# Side-chain swaps in a minibinder against a CENP-V/GFA domain-containing protein

Target, a CENP-V/GFA domain-containing protein: MARARFLSMDRGTPTTRTPFTGACLCGAVRYSVSAPPLPLSTTVCNCKDCQRSSGSAFSVVVPVRTAALTVEGDALATFNTTGTDSDEVRDRKFCSTCGSQVLSVLAEAPEITWLKAGTLDDTSWVTPTMQVWGESAQPWTKKLIRRPRIKRGPPTAALRLSRPLLKALDRK

Starting binder: QSLKERLAEAQEDFPAFEKFYKWIEYNEDYKKEAKEIYKDFKKIKKKLKKAVKEDDDDEIEEAILDFEDLLIDFFELLGKNN

Folding the sequences together gives this model.
């Protein structure tokens, strides 16, 4: 059951161009993505780990197929975490030269990589579509970001939905 | 991937969808469309249950495919800019 007519969000936007690229602040770590971003959508994450790791009120992340991602640079380093607000095990990858947070991968859904949107070379197409961990959000953000807000992170079981979603997308 | 493996995954994924759907707080911009998606999910869930009971592989596969397509609709709804 295709609903493209209803949610025709794929009209000529920058999100349909491939490959698209990004880098850390100093340029030592670069990446290229050979497939469009996933419709899991650009997400605002308000969890305390995202606040602390970014030094910001939230992190903005873009989901891509891990298989379509190529990352280069000897400075790419990994910090493995178990979530403060959840039991999610995550590899947070950053540039060891400049400290830029570049991407993360959840152990439970390694087929999806979550790019830090600020590392994209072209950010003009970045459009956050939902928020997670709204109960941890700094209060002032509520009026600035009017996307659907989930109070806590999605249940761990919800991470399973990436697999059937990817299968459906592969058929299209 | 075999149909048996796909069925086992779907039997985990359907409850996961239901839990995730119920965790989201829908505002007025999304509420009606979200209700329609959940109505479709319940039909697919019933279709799968019947297909499994009748050991009807074609209907099992169809229900799984319908669910996977529903996920596209659901995540596109969440991405809608209103």
């Amino acid at each position: 059951m295709a609903r493209a007519r209803f949610l025709s969000m794929d009209r000529g936007t920058p999100t349909t161009r491939t490959p698209f690229t990004g880098a850390c602040l100093c340029g030592a770590v670069r990446y290229s993505v050979s497939a469009p971003p996933l419709p899991l959508s650009t997400t605002v994450c308000n969890c305390k780990d995202c606040q602390r790791s970014s030094g910001s009120a939230f992190s903005v992340v873009v989901p891509v197929r891990t298989a379509a991602l190529t990352v280069e640079g000897d400075a790419l380093a990994t910090f493995n975490t178990t979530g403060t607000d959840s039991d999610e095990v995550r590899d947070r990858k950053f540039c060891s030269t400049c400290g830029s947070q570049v991407l993360s991968v959840l152990a439970e859904a390694p087929e999806i990589t979550w790019l830090k949107a600020g590392t994209l070379d072209d950010t003009s197409w970045v459009t956050p579509t939902m928020q997670v961990w709204g109960e941890s959000a700094q209060p002032w953000t509520k009026k600035l970001i009017r996307r659907p807000r989930i109070k806590r992170g999605p249940p761990t079981a919800a991470l399973r939905l990436s697999r059937p979603l990817l299968k459906a997308l592969d058929r299209k | 991937q075999s149909l048996k493996e796909r069925l086992a995954e779907a039997q985990e994924d359907f409850p996961a969808f239901e839990k995730f759907y119920k965790w989201i707080e829908y505002n007025e911009d999304y509420k009606k469309e979200a209700k329609e998606i959940y109505k479709d999910f319940k039909k697919i869930k019933k279709k799968l249950k019947k297909a499994v009971k009748e050991d009807d592989d074609d209907e099992i596969e169809e229900a799984i495919l319908d669910f996977e397509d529903l996920l596209i609709d659901f995540f596109e709804l969440l991405g809608k800019n209103n």

All structures and binding outcomes here are computed predictions rather than measurements.

## Facing the target's N-terminus and C-terminal helix

Trial 1 changes binder glutamate 76 to aspartate, and the modeled complex is about as stable as before. Glu76, in helix 3, only grazes target Leu7 and Met9, whereas the shorter Asp76 forms a salt bridge with target Arg11. That pairing brings no clear benefit, so the starting binder remains the template, the best design so far.

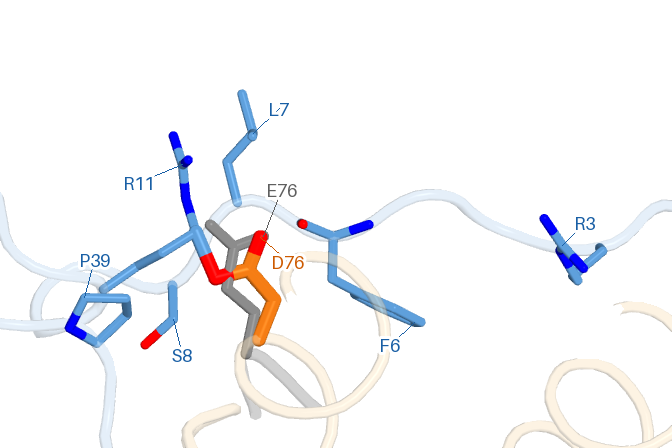
Binder glutamate 76 to aspartate near target Leu7 and Arg11, with the old side chain gray, the new one orange and target residues blue. Only one of the repeated predictions is pictured each time, with dashes for its possible hydrogen bonds; only those that persist from model to model count as bonds in the text.

In trial 2, swapping aspartate 13 to lysine impairs predicted binding. Asp13, in helix 1, pairs with target Arg160 and rests on Pro164. The variant has no reliable pose, but putting a positive charge beside that arginine plausibly turns attraction into repulsion. Asp13 stays.

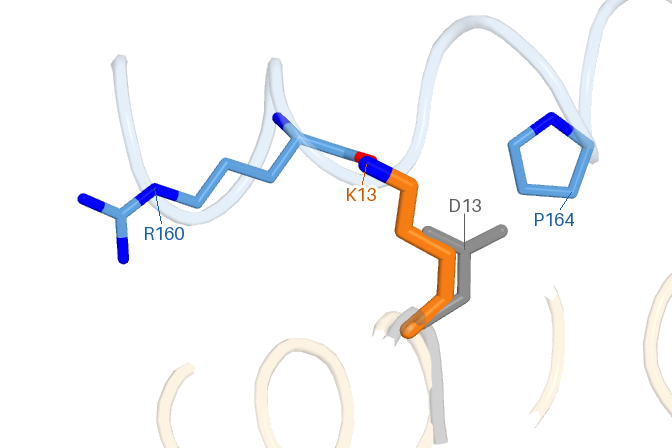
Binder aspartate 13 to lysine, with target Arg160 and Pro164.

Trial 3 combines glutamate 68 to arginine, phenylalanine 75 to tyrosine and leucine 78 to phenylalanine. With these in place, the target is predicted to be engaged worse than by the template. Glu68 normally lies along the target's helix and pairs with Arg171, Phe75 contacts target Leu40 and Leu165, and Leu78 makes only glancing contact. Charge reversal at 68 is a reasonable suspect, but without a dependable pose or separate swaps the cause stays open. None is kept.

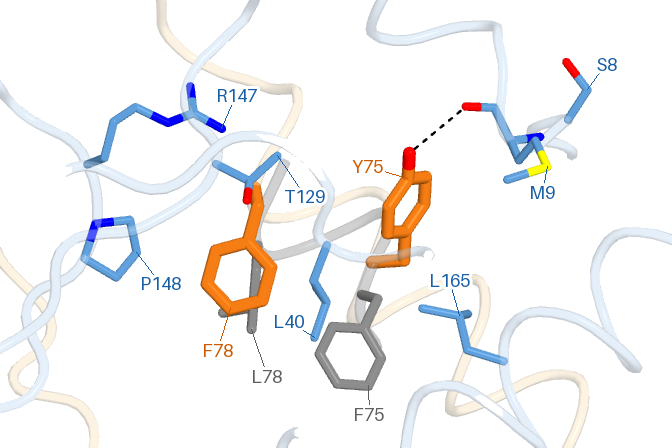
Binder phenylalanine 75 to tyrosine and leucine 78 to phenylalanine, near target Leu40, Pro148 and Leu165.

## The end of binder helix 1 and its loop

Trial 4 adds phenylalanine 20 to leucine, tryptophan 23 to serine and asparagine 27 to leucine, which together should make binding tighter, by prediction. Leu20 keeps the phenylalanine's contacts with target Ala158 and Leu161 but gives up Pro154. Ser23 abandons most of the tryptophan's broad contact between target Ile150 and Pro155. Leu27 reaches target Arg146, where asparagine had no lasting partner. Smaller side chains may let the helix settle better, though credit belongs to the group. All three enter the template.

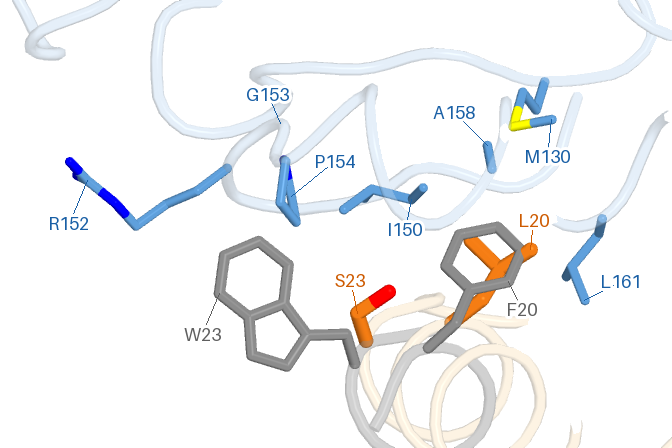
Binder phenylalanine 20 to leucine and tryptophan 23 to serine, near target Ile150, Pro154, Ala158 and Leu161.

When serine 23 to proline is modeled in trial 5, the complex is destabilized. Ser23 only brushes the target's loop around Ile150, and Pro23 has no persistent contact. The binder shifts, gaining contacts at target Pro39 but pulling Leu20 off target Leu161 and Ile24 off target Ile150. Proline lacks a backbone amide hydrogen and probably distorts the helix end. Serine stays.

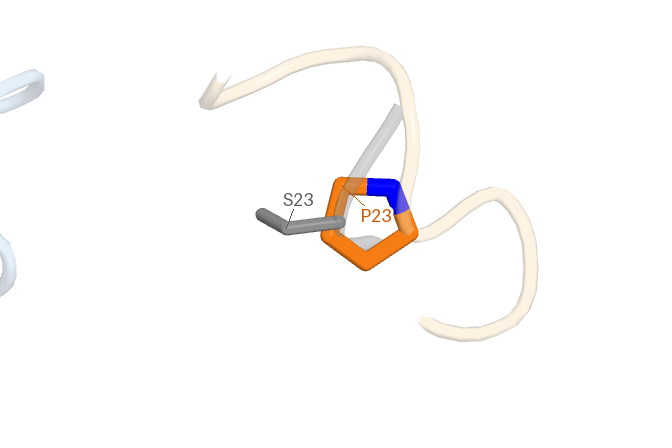
Binder serine 23 to proline, with the old binder laid onto the new pose and no target residue near enough to draw.

Trial 6 swaps serine 23 to glutamate, isoleucine 24 to glutamine and leucine 65 to threonine, and the set impairs predicted binding. Neither Glu23 nor Gln24 holds the target, whereas Ile24 sat against target Pro148 and Ile150. Thr65 trades packing on target Arg171 for a backbone hydrogen bond. The pose moves, breaking the backbone link between binder Glu25 and target Arg149. Losing the nonpolar anchor at 24 may contribute, and the template is unchanged.

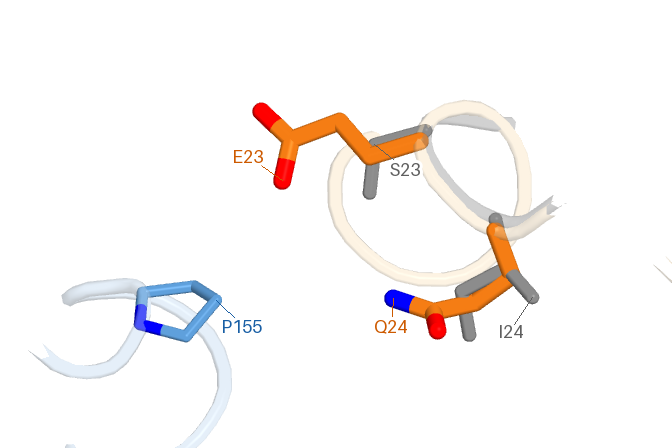
Binder isoleucine 24 to glutamine and serine 23 to glutamate near target Pro155, with the old binder laid onto the new pose.

## Along binder helix 3

With aspartate 73 to lysine in place in trial 7, the target is predicted to be engaged about as well as by the template. Asp73 by now scarcely reaches target Arg3, and Lys73 finds no regular partner. Charge seems to matter little at such a peripheral site. Aspartate stays.

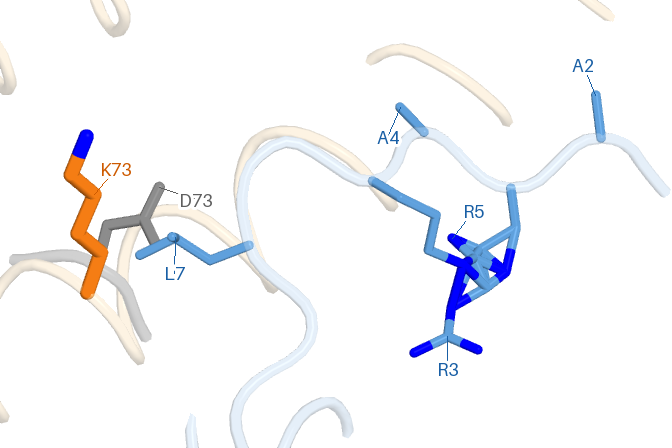
Binder aspartate 73 to lysine, beside target Arg3 and Arg5.

Adding glycine 79 to methionine in trial 8 is expected to tighten binding. Glycine has no side chain and hardly meets the target, while Met79 lies against target Thr127 and Thr129. It likely fills unused space, and methionine also favors a helix more than glycine does. Elsewhere, binder Phe67 gains contact with target Leu161. Met79 joins the template.

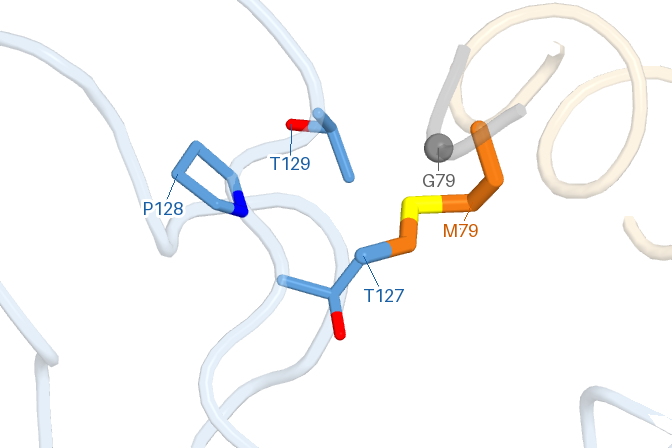
Binder glycine 79 to methionine, with target Thr127, Pro128 and Thr129.

When lysine 22 to asparagine, leucine 65 to glutamate and phenylalanine 75 to glutamine are modeled together in trial 9, the complex is stabilized. Position 22 has no steady target contact either way. Glu65 keeps the packing on target Arg171 and adds a backbone hydrogen bond. Gln75 touches less of the target than phenylalanine did, but retains target Leu40 and Leu165 and hydrogen-bonds to the Leu40 backbone. An amide could suit this spot by satisfying a backbone group beside nonpolar side chains, although its contribution is not isolated. All three are carried forward.

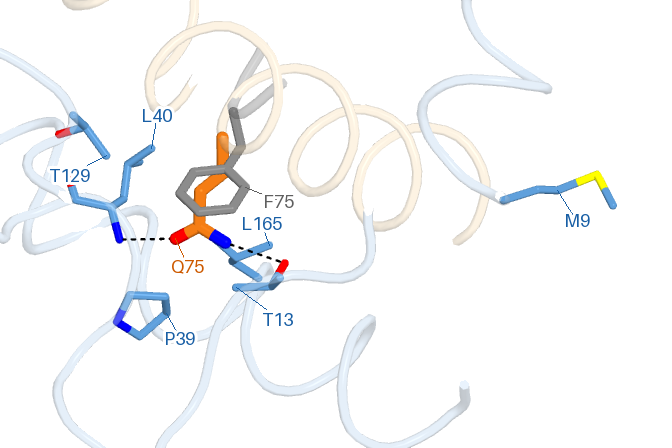
Binder phenylalanine 75 to glutamine, near target Pro39, Leu40 and Leu165.

Trial 10 brings lysine 32 to leucine, leucine 71 to glutamine and aspartate 73 to threonine. Swapped into the template, they severely impair predicted binding, leaving no trustworthy pose. Lys32 and Asp73 had no consistent target contacts, but Leu71 nestled against target Leu161, Pro164 and Leu165. A polar amide on that hydrophobic face is the likeliest cause, though the other swaps could affect the fold. The set is dropped.

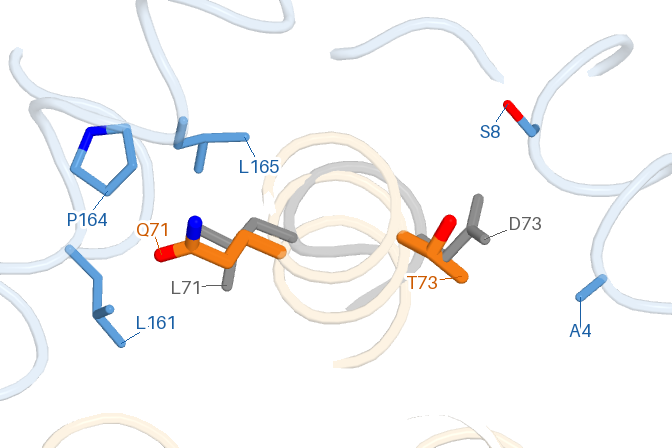
Binder leucine 71 to glutamine and aspartate 73 to threonine, laid onto the earlier design's pose near target Leu161, Pro164 and Leu165.

With glutamate 25 to aspartate, glutamate 65 to arginine and leucine 78 to glutamate in trial 11, the target is predicted to be engaged far worse than by the template. Asp25 loses the backbone bond to target Arg149, and Arg65 puts a like charge near target Arg171. Leu78 lay on target Thr129 and Pro148, whereas Glu78 meets Leu40 and makes a backbone hydrogen bond with Arg147. Binder Leu20 and Ile24 also lose contacts, suggesting that the grip on the target's loop loosens. None is retained.

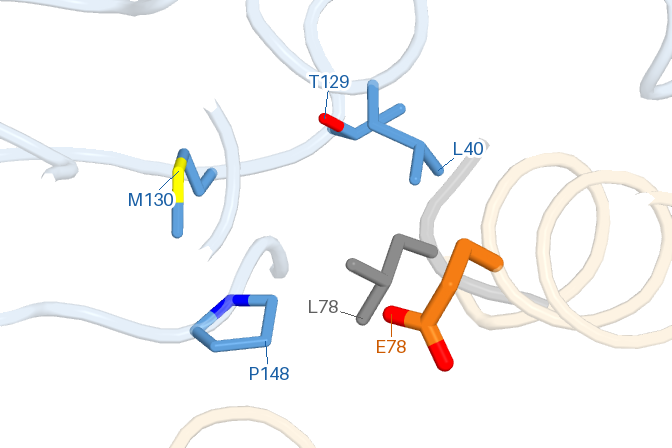
Binder leucine 78 to glutamate, with target Leu40, Thr129, Met130 and Pro148.

## Around the target's Ile150 loop and Arg171

Trial 12 returns leucine 20 to phenylalanine, which is predicted to weaken binding. The ring keeps leucine's contacts with target Met130, Pro155 and Ala158 and adds Leu161. However, binder Tyr30 leaves target Pro148, Phe67 leaves target Leu161, and Glu68 stops packing on target Lys167. The extra bulk seems to cost fit elsewhere, so Leu20 stays.

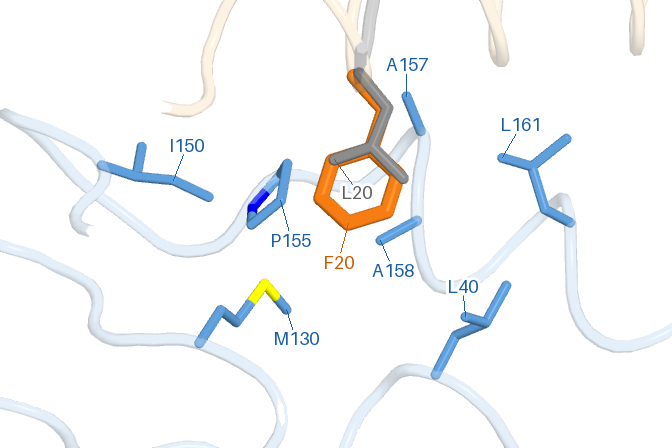
Binder leucine 20 to phenylalanine, among target Met130, Pro155, Ala158 and Leu161.

When glutamate 9 to valine, glutamate 68 to leucine and lysine 80 to tyrosine are modeled in trial 13, the complex is greatly destabilized. Val9 makes a backbone hydrogen bond with target Arg160 but forfeits salt bridges to Arg163 and Lys167. Leu68 still lies on the target's helix but cannot pair with Arg171. Tyr80 preserves lysine's backbone bond to target Arg147. Removing acids from beside this basic helix probably explains the loss, and the template stands.

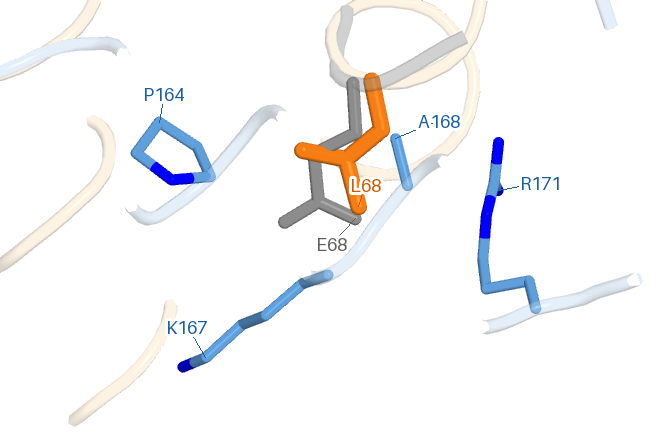
Binder glutamate 68 to leucine, with target Pro164, Lys167, Ala168 and Arg171.

In trial 14, the tyrosine 30 to glutamine swap boosts predicted binding. Gln30, in helix 2, keeps contact with target Pro148 but loses tyrosine's hydrogen bond to the backbone of target Arg146. Binder Leu27 now reaches Pro148 too. The slimmer side chain may give the loop room, though the contacts only partly explain the gain. Gln30 enters the template.

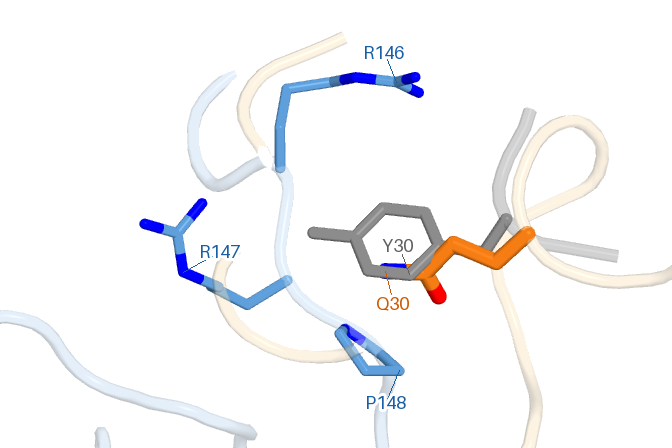
Binder tyrosine 30 to glutamine, beside target Arg146, Arg147 and Pro148.

With leucine 20 to asparagine, glutamate 65 to aspartate and lysine 80 to arginine in trial 15, predicted engagement of the target is much poorer than with the template. Asn20 touches target Ala157 and Ala158 but loses Met130 and Pro155. Asp65 gains a salt bridge with target Arg171, while position 80 only skims target Arg147 either way. Binder Ala16 and Phe67 leave target Leu161, and Gln75 loses its hydrogen bond. A polar residue in the nonpolar site at 20 is the leading suspect. The swaps are discarded.

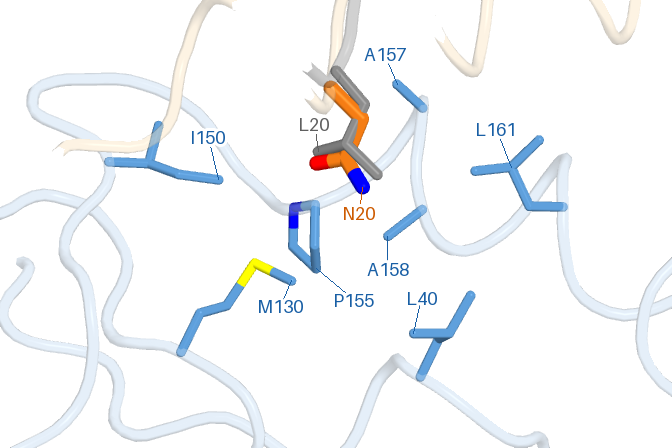
Binder leucine 20 to asparagine, among target Met130, Pro155, Ala157 and Ala158.

Adding glutamate 65 to arginine alone in trial 16 should leave predicted binding about the same. Both side chains rest against target Arg171, so charge appears unimportant here. This suggests that Arg65 was not the main problem in trial 11, though the template has since changed. Glu65 stays.

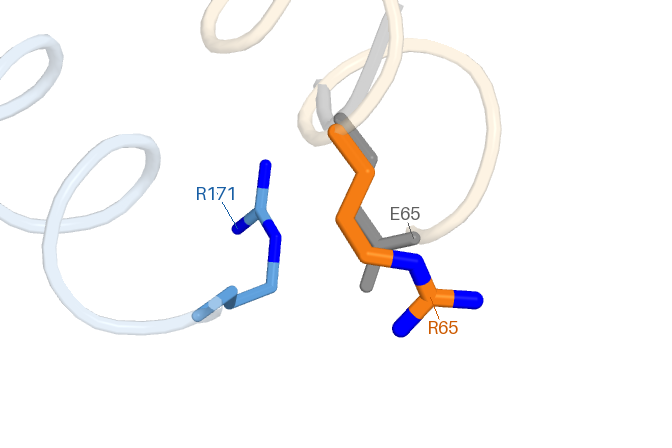
Binder glutamate 65 to arginine, beside target Arg171.

## What the target wants

The best design carries the swaps from trials 4, 8, 9 and 14. It is predicted to bind far better than the starting binder, with a confidently modeled interface.

Final binder: QSLKERLAEAQEDFPAFEKLYNSIEYLEDQKKEAKEIYKDFKKIKKKLKKAVKEDDDDEIEEAIEDFEDLLIDFQELLMKNN

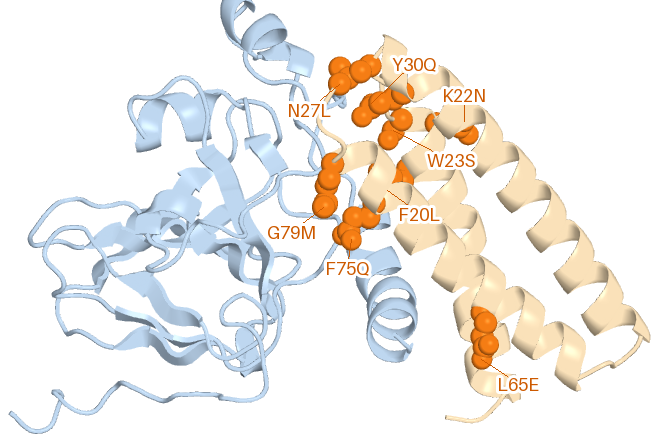
The whole final complex, with the target pale blue, the binder pale orange and side chains that differ from the start as orange spheres.

The predictions favor a hydrophobic center bordered by acids. Binder Phe17, Phe67, Leu71 and Ile72 cover the nonpolar face of the target's helix, formed by Leu161, Pro164, Leu165 and Ala168. Binder Glu9, Asp13, Glu68 and Asp69 pair with its Arg160, Lys167 and Arg171. Of these positions, only 13 is tested alone.

Along the target's loops, the predictions favor moderate size: leucine over phenylalanine at binder position 20, glutamine over tyrosine at 30, and methionine filling the space at 79. Binder Ile24, Leu27 and Leu78 supply nonpolar contacts, and Gln75 bonds to the target's backbone, though the evidence for these comes from combined swaps. Binder positions 65, 73 and 76 tolerate the single swaps tried.

The predictions disfavor proline at binder position 23 and lysine at 13. Less certainly, they argue against removing the acids at 9 and 68 or placing polar side chains at 20, 24, 71 and 78. An added salt bridge or a larger contact patch does not ensure a better prediction, so each swap is best judged by how the whole interface settles around it.